A minibinder against ribosomal protein L7Ae

The binder covers a largely helical surface of ribosomal protein L7Ae from Alicyclobacillus, where hydrophobic side chains lie among charged ones. None of these designs has been made or assayed, so every structure and binding outcome is a prediction.

Target sequence: MARESQADRARARALGLLGLAQRAGGIIAGSDAVLAAFGKGRVRLVLLAADAGANAEKKVRDKCAFYRIQMVSCFDRNELGRALGRGPTVMAGVTDPGFTEKLLQYTGEFCGGEAFDETAGVRVRKAIEHVEQGDPHYPQPPRRARGQPHERDG

Starting binder: ERRSRLFRRFKRAFRRIERRFPLDEKALELIEEFESLDGDVSEREIYRIVFEILDRLDGEVQDDFFRLLRELQ

Predicted starting complex, target first:
């Protein structure tokens, strides 16, 4: 029997919890429904499909920034749809604090860790992709490589 | 009835979990209360109570529980 990784198990927990939350009445599914729900204070967490289009992403990110709502982008639209018992689903909102807390816990175990996207102050949990090699934050080798044995050379 | 079948399947799942894992006293109390529920509880309420129990379980136990949930669906 093939052994599941820790990340695979955490992912399965998150998807299972989404199905449970849907059955318990704690999920709003569909982009229009989610976007409309922000003004009524019903949305506590946004699930945005990792393959969502730029327009959908911008609209919901703007709402999350205004209402200070966190986002999770760890599943494609087919995975989200299956978990919710629907066709492909680009956007869902979690309306219950308990489900929100647990979803954040589970997704933190496989999806971006504790990292969040600081764009416009919106906290976004998303899978870590490749690190850019030309990033200006990359450390430079110290100039005293011969005279400073205490520092690590890159 | 669909609700009765759902309730029975969760009971079976919780009993299996109890046999395989040491559960804290609060989790055991919640499971006992779940098993004592009357037939007036809606499916939505059943799922909510199941979540409350799940929230008390350790990750290893949660893995087993979600696997069972997939099998029950």
């Amino acid at each position: 029997m093939a052994r599941e990784s820790q990340a695979d198990r955490a992912r399965a927990r998150a998807l299972g919890l989404l199905g449970l939350a849907q059955r318990a009445g704690g999920i709003i599914a569909g982009s229009d429904a989610v976007l409309a729900a922000f003004g009524k204070g019903r949305v506590r967490l946004v699930l945005l499909a990792a393959d969502a289009g730029a327009n959908a992403e911008k609209k919901v990110r703007d709402k999350c920034a205004f209402y200070r709502i966190q986002m999770v982008s760890c599943f494609d639209r087919n995975e989200l749809g299956r978990a919710l018992g629907r066709g492909p689903t680009v956007m869902a909102g979690v309306t219950d604090p308990g489900f929100t807390e647990k979803l954040l816990q589970y997704t933190g175990e496989f999806c971006g860790g504790e990292a969040f996207d600081e764009t416009a102050g919106v906290r976004v949990r998303k899978a870590i992709e490749h690190v850019e090699q030309g990033d200006p934050h990359y450390p430079q080798p110290p100039r005293r490589a011969r005279g400073q044995p205490h520092e690590r050379d890159g | 009835e669909r609700r009765s079948r759902l309730f029975r399947r969760f009971k079976r799942a919780f009993r299996r979990i109890e046999r395989r894992f040491p559960l804290d006293e609060k989790a055991l109390e919640l499971i006992e209360e779940f098993e004592s529920l009357d037939g007036d509880v809606s499916e939505r309420e059943i799922y909510r109570i199941v979540f409350e129990i799940l929230d008390r379980l350790d990750g290893e136990v949660q893995d087993d529980f979600f696997r069972l949930l997939r099998e029950l669906q």

The starting binder meets the target with its third and fourth helices. Mutations always refer to the binder. Each candidate is built on and compared with the reference, the best design so far.

1. Q: Is binding predicted to be enhanced by R16I+R44E+F66L+L72M? A: No, greatly diminished. In the reference, binder Arg44 rests on target Ala24 and Phe66 lies across target Arg13, Gly16 and Leu17, while positions 16 and 72 make no lasting contact. The candidate has no reliable placement, so the cause is unclear.

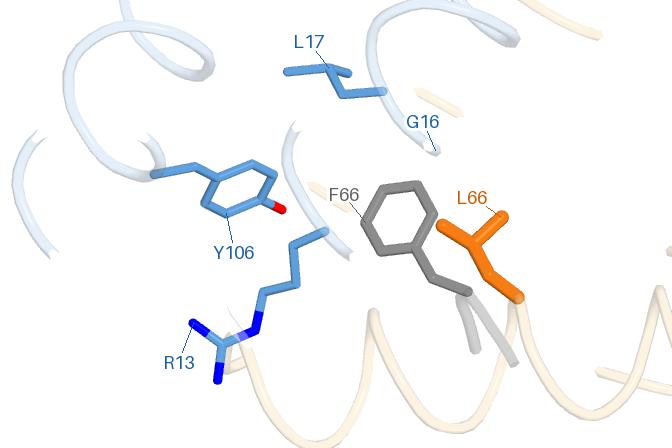
F66L overlaid on the reference pose near target Arg13, Gly16, Leu17 and Tyr106, with the old side chain gray, the new one orange and target residues blue. Each close-up shows one of several predicted models, with close polar atoms joined by dashes; the text goes by what most predictions agree on, which may be fewer bonds.

2. Q: What is the expected binding outcome of Y47F+D63E+F66N+Q73Y? A: Probably much weaker binding, with no dependable pose. Phe47 lacks the hydroxyl for Tyr47's hydrogen bond to target Arg23, Glu63 lengthens the acid that pairs with target Arg9 and Arg13, and Asn66 puts a polar group by target Leu17. Any of these could contribute.

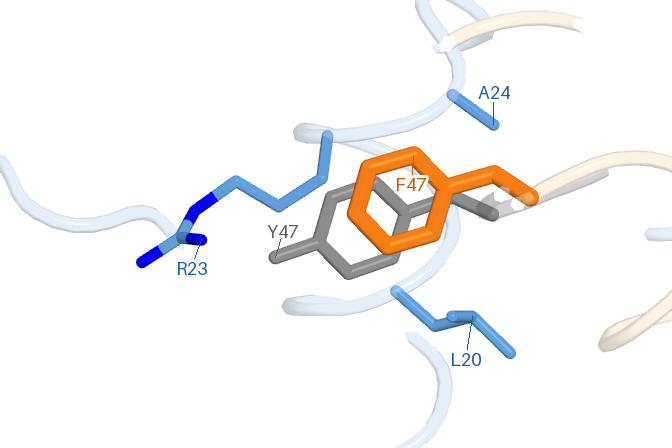
Y47F overlaid on the reference pose near target Leu20, Arg23 and Ala24.

3. Q: With R44E+R48H+F51Y+G59Y, is the binder predicted to become less sticky? A: Yes, much less, and its position is uncertain. Binder Phe51 sits among target Leu17, Leu20, Gly98, Phe99 and Lys102, where an added hydroxyl may be hard to bury. His48 is also unlikely to keep Arg48's salt bridge to target Asp96.

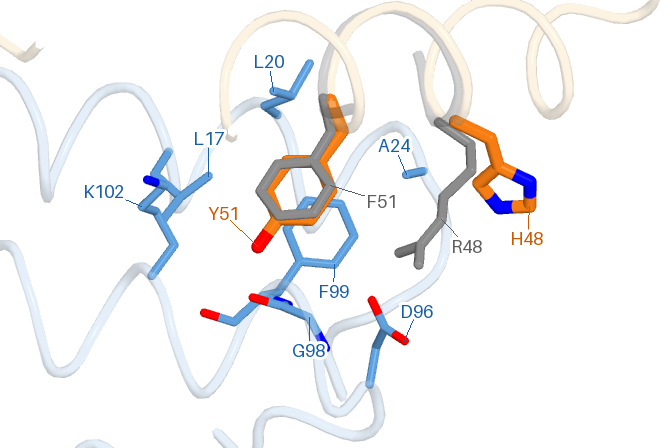
F51Y and R48H overlaid on the reference pose near target Leu17, Leu20, Asp96 and Phe99.

4. Q: Does G59D+F66L enhance predicted binding? A: Yes, and this becomes the reference. Leu66 trades the ring's contacts with target Gly16 and Leu17 for Tyr106, keeping Arg13. Asp59 loses glycine's backbone hydrogen bond to target Arg13 and nears the like-charged target Glu109, so the contacts do not readily explain the gain. Replacing glycine may steady the fourth helix.

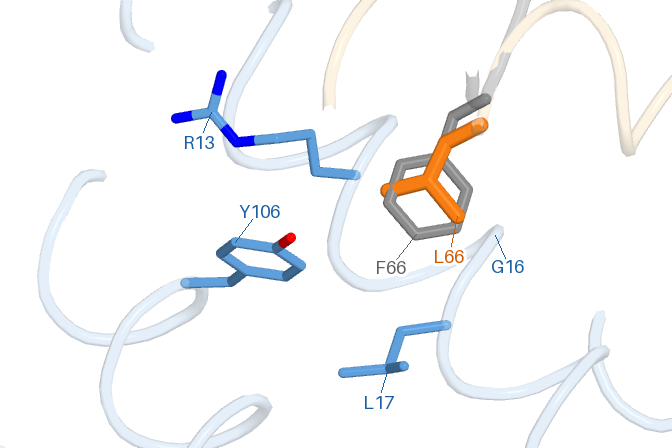
F66L beside target Arg13, Gly16, Leu17 and Tyr106.

5. Q: What is the expected outcome of Y47L+L54Y+D63Q+R70E? A: Probably far poorer binding, and no trustworthy complex emerges. Leu47 removes the ring that covers target Leu20, Arg23 and Ala24, and neutral Gln63 cannot keep the salt bridge to target Arg13. Binder positions 54 and 70 only graze the target beforehand.

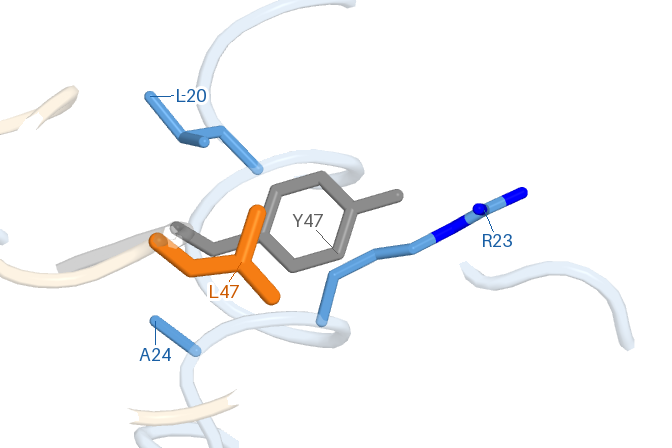
Y47L overlaid on the reference pose near target Leu20, Arg23 and Ala24.

6. Q: Does R44S+L54I make the modelled binder less sticky? A: Yes, less sticky. Short Ser44 keeps target Ala24 but cannot reach Gly25 as the arginine does. Leu54 brushes target Leu17 and Leu20, whereas Ile54 brushes only Leu20. Thinner coverage may explain the decline.

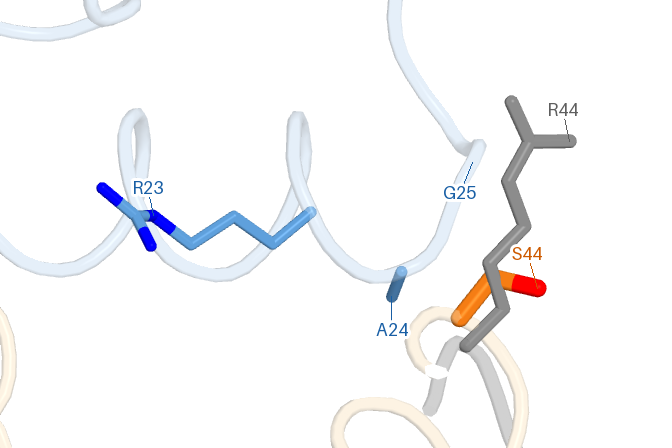
R44S beside target Arg23, Ala24 and Gly25.

7. Q: Is predicted binding enhanced by R44S+D55Y? A: No, diminished. Ser44 again gives up target Gly25. Tyr55 still leans on target Lys102 but lacks the charge for Asp55's salt bridge, a plausible cost. Elsewhere, binder Asp59 gains contact with target Arg13, and Leu66 leaves target Tyr106.

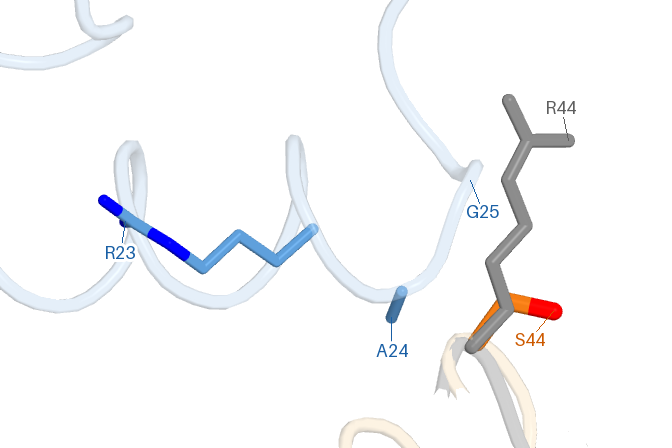
R44S beside target Arg23, Ala24 and Gly25.

8. Q: What binding outcome is expected from R44Q+F51P+L66I+L69F? A: Probably a steep decline, with the pose unresolved. Pro51 removes the ring between target Leu20 and Phe99 and may distort the third helix, since proline cannot donate a backbone hydrogen bond. The other three mutations also alter residues at or near the interface, so the blame is uncertain.

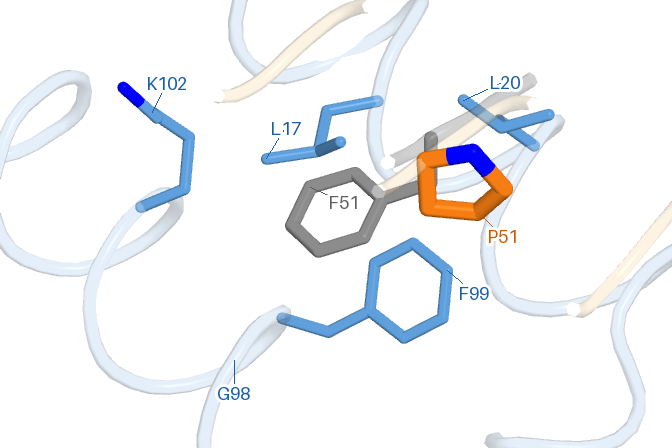
F51P overlaid on the reference pose near target Leu17, Leu20, Phe99 and Lys102.

9. Q: With R44E+R48Y, is the binder expected to become less sticky? A: No, about equally sticky, and the reference stays. Glu44 touches target Ala24 and Gly25 despite the reversed charge. Tyr48 exchanges the salt bridge to target Asp96 for contact with Ala24, Asp96 and Phe99. Gains and losses may cancel.

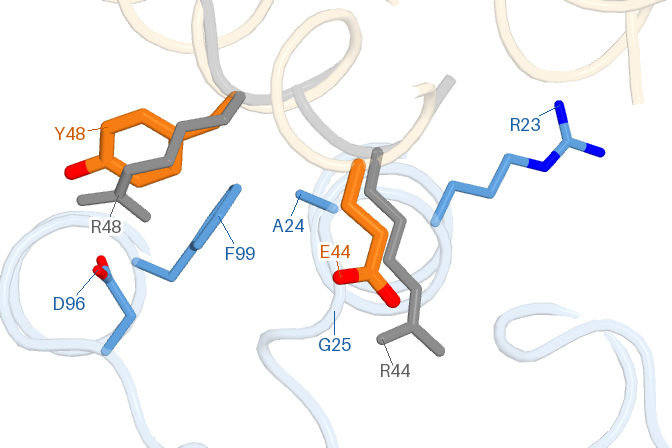
R48Y and R44E beside target Ala24, Gly25, Asp96 and Phe99.

10. Q: Is binding predicted to be enhanced by R44K+R48K+L54A+L66I? A: No, sharply diminished. The lysines preserve the arginines' contacts, including the salt bridge to target Asp96. Ala54 withdraws from target Leu17 and Leu20, and Ile66 trades target Tyr106 for Gly16. Lost hydrophobic bulk may matter, though these modest changes hardly explain so large a drop.

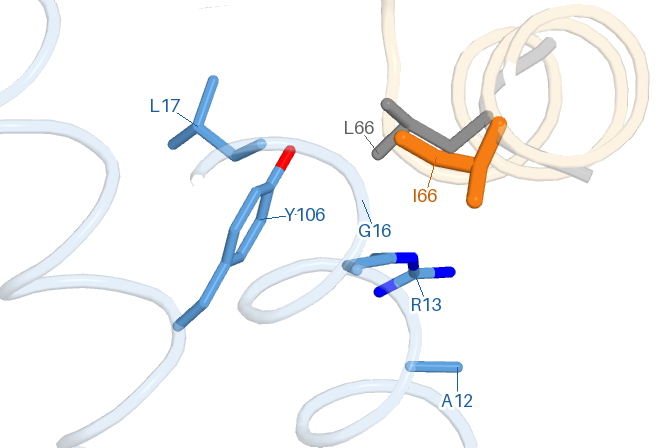
L66I beside target Arg13, Gly16, Leu17 and Tyr106.

11. Q: What is the expected outcome of R44S+R48Y+L57F+E60D? A: Probably improved binding, making this the reference. Tyr48 again replaces a salt bridge with a ring spread over target Ala24, Asp96 and Phe99, while Ser44 keeps only Ala24. Binder Tyr47 loses its hydrogen bond to target Arg23, and positions 57 and 60 stay off the target. Tyr48 may help, but it brought no net gain alongside Glu44, so the credit belongs to the combination.

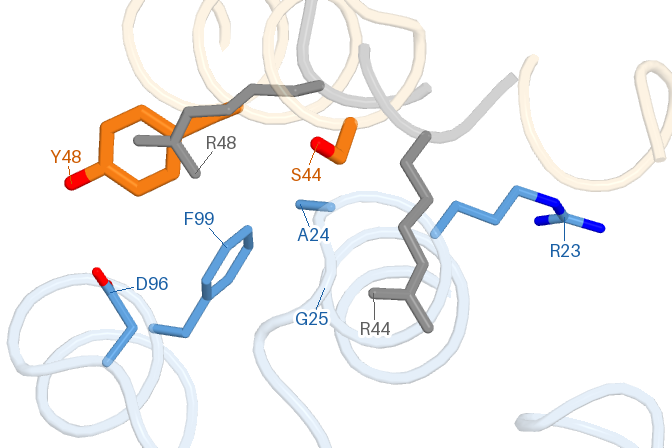
R48Y and R44S beside target Ala24, Gly25, Asp96 and Phe99.

12. Q: Does Y47V+E52R+D55G+R70M make the modelled binder less sticky? A: Yes, far less, with no convincing placement. Val47 is probably too small to span target Leu20, Arg23 and Ala24. Gly55 removes the salt bridge to target Lys102 and may loosen the helix, and Met70 cannot reproduce the arginine's hydrogen bond to the backbone of target Ala12.

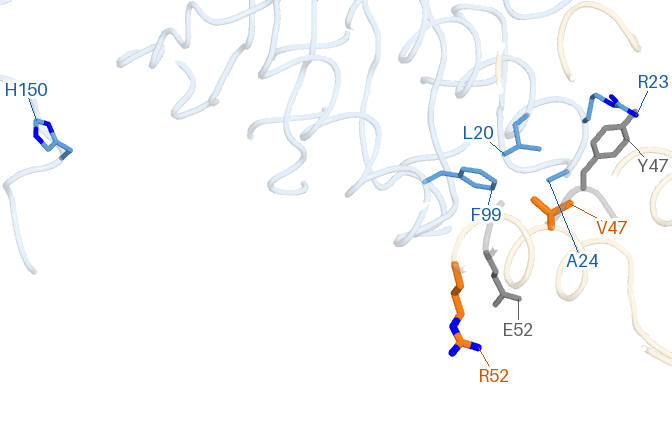
Y47V and E52R with target Leu20, Arg23, Ala24, Phe99 and His150.

13. Q: Does S44G+Y47M+D55V+Q62F enhance predicted binding? A: No, it is greatly diminished, and the complex is ill defined. Flexible Met47 replaces the flat ring over target Leu20, Val55 cannot pair with target Lys102, and Phe62 cannot make glutamine's hydrogen bond to target Tyr106. Their separate effects are unknown.

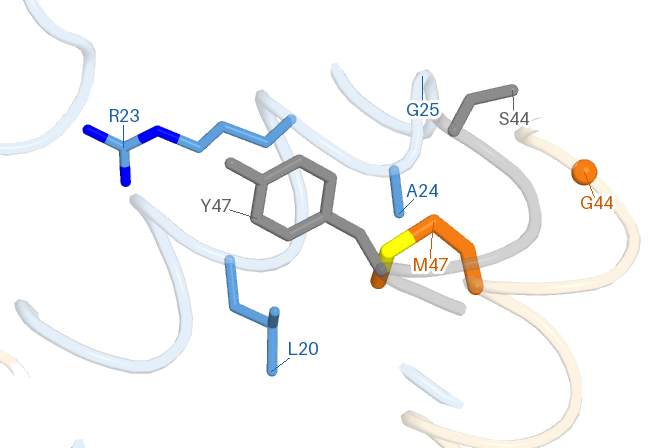
Y47M and S44G overlaid on the reference pose near target Leu20, Arg23, Ala24 and Gly25.

14. Q: What is the expected binding outcome of F10L+D40A+L54I+Q62T? A: Probably improved binding, and this is the new reference. Ile54 settles against target Leu20, which the leucine only skims. Thr62 lies against target Arg13 in place of glutamine's hydrogen bond to Tyr106, and binder Asp59 gains a salt bridge to that arginine. These gains may outweigh lost contacts from binder Asp63, Leu66 and Arg70. Positions 10 and 40 are off the interface, and since L54I also appears in weaker candidate 6, its benefit is uncertain.

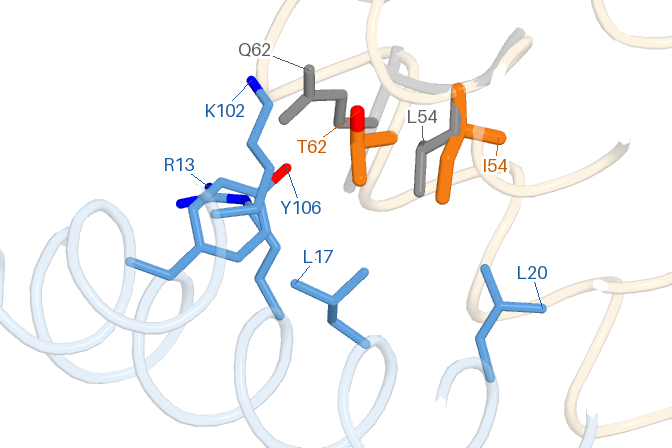
Q62T and L54I beside target Arg13, Leu17, Leu20 and Tyr106.

15. Q: With Y47Q+F51I+D59Y+L66F, is the binder predicted to become less sticky? A: Yes, much less. The binder shifts, Gln47 leaves target Leu20 and Arg23, and Ile51 loses target Leu17 and Leu20. Tyr59 trades the salt bridge to target Arg13 for hydrogen bonds to Gln105 and Glu109. Phe66 reaches target Leu17 and Leu20, but the new contacts apparently do not compensate.

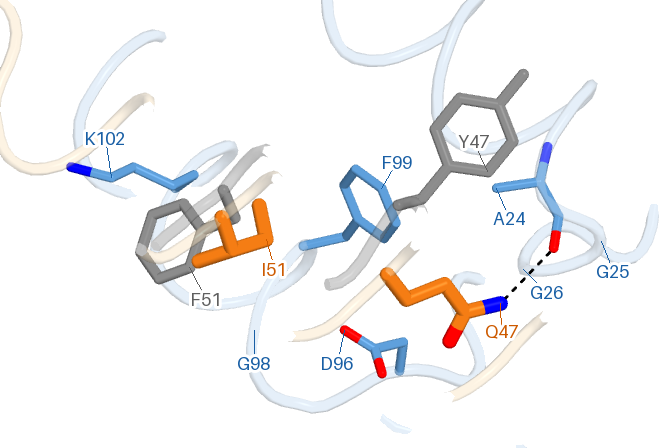
F51I and Y47Q, with the old binder overlaid on the new pose, near target Ala24, Asp96, Phe99 and Lys102.

16. Q: Is predicted binding enhanced by S44N+Y47Q+D63E+L66D? A: No, severely diminished, with no settled pose. Gln47 again removes the ring over target Leu20. Asp66 puts a charge where leucine lies against target Arg13 and Gly16, and longer Glu63 may fit the salt bridge to Arg13 less well.

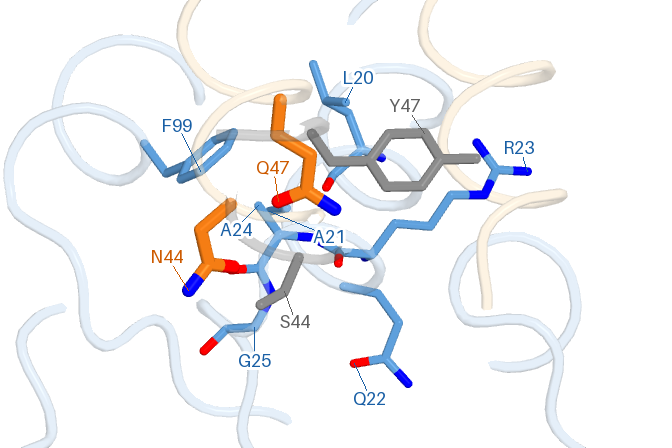
S44N and Y47Q overlaid on the reference pose near target Leu20, Arg23, Ala24 and Gly25.

17. Q: What outcome is expected from S44I+F51T+I54T+D55Y? A: Probably much weaker binding, and the placement is unreliable. Threonines at 51 and 54 offer target Leu20 less hydrophobic surface, and Tyr55 forfeits the salt bridge to target Lys102. All three incoming isoleucine and threonine residues branch near the backbone, which may also strain the third helix.

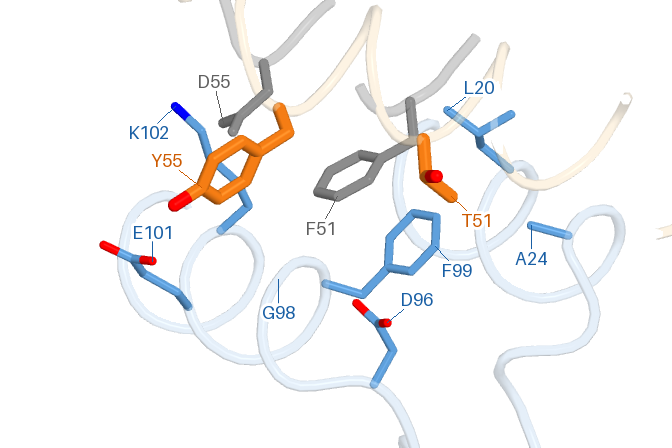
F51T and D55Y overlaid on the reference pose near target Leu20, Phe99 and Lys102.

18. Q: Does S44H+D63R+L66F+Q73H make the modelled binder less sticky? A: Yes, far less. Arg63 loses the salt bridge to target Arg13 and may be repelled by it. The binder shifts, Phe66 moves off Arg13 toward target Leu17, and Tyr47 leaves target Leu20 and Arg23. New contacts from His44 to target Asp96 and His73 to target Arg23 seem insufficient.

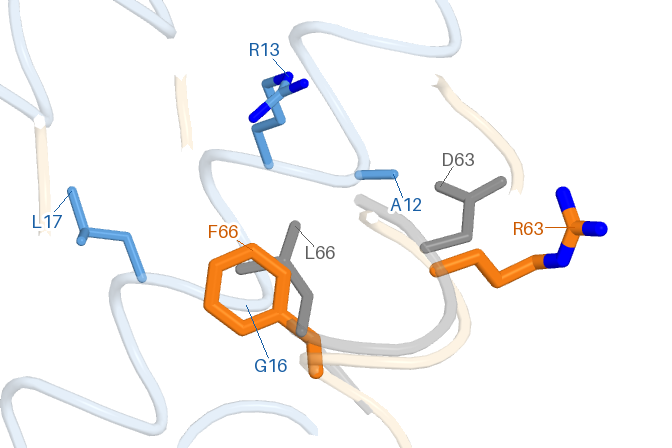
L66F and D63R, with the old binder overlaid on the new pose, near target Ala12, Arg13, Gly16 and Leu17.

19. Q: Is binding predicted to be enhanced by Y48A+F51Y+L66M+L69M? A: No, greatly diminished, and the pose is doubtful. Ala48 removes the ring beside target Phe99 and its hydrogen bond to Asp96, while Tyr51 again brings a hydroxyl to a mostly hydrophobic site. The methionines replace leucines near target Arg13 and Leu20, with unknown effect.

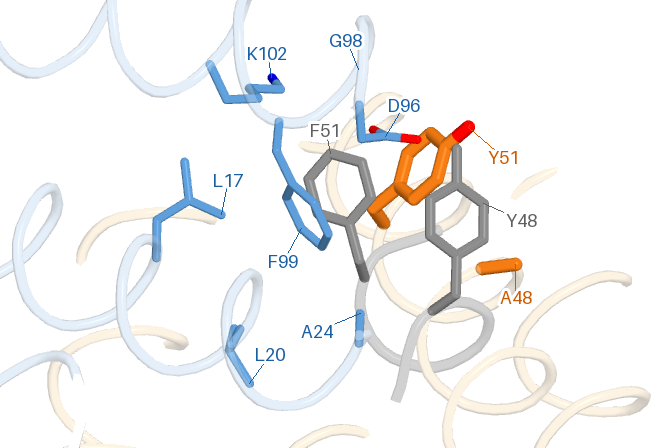
F51Y and Y48A beside target Leu20, Ala24, Asp96 and Phe99.

The best design is candidate 14, carrying F10L+D40A+R44S+R48Y+L54I+L57F+G59D+E60D+Q62T+F66L. It is predicted to bind far better than the start, with a confidently modelled interface.

Final binder: ERRSRLFRRLKRAFRRIERRFPLDEKALELIEEFESLDGAVSESEIYYIVFEIIDRFDDDVTDDFLRLLRELQ

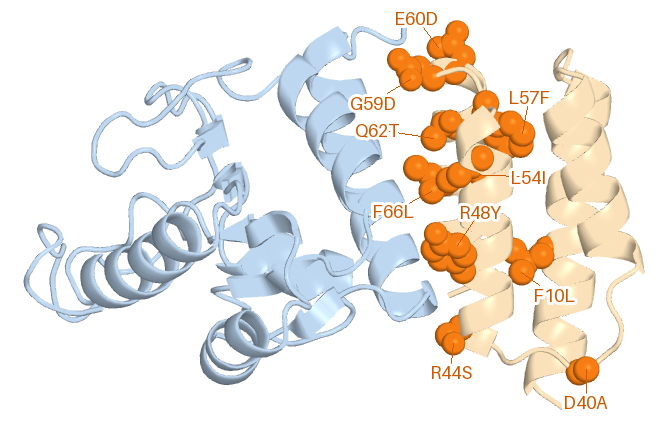
The final complex, with the target pale blue, the binder pale orange and side chains that differ from the start as orange spheres.

The predictions favor an aromatic center on the binder's third helix: Phe51 among target Leu17, Leu20 and Phe99, and Tyr47 over target Leu20, Arg23 and Ala24. Every candidate that changes either fares far worse, though always with other mutations present. Tyr48 extends this cluster to target Asp96 and Phe99, and Val50 and Ile54 add hydrophobic cover to target Leu20. Position 44 appears more tolerant of size and charge.

Around this center, the predictions favor short acids facing the target's basic residues: Asp55 for Lys102, and Asp59 and Asp63 for Arg13, which binder Thr62 and Leu66 also touch. They argue against shrinking the central rings or making them more polar, placing proline in the third helix, putting polar residues at 66, and removing or reversing the negative charges at 55 and 63.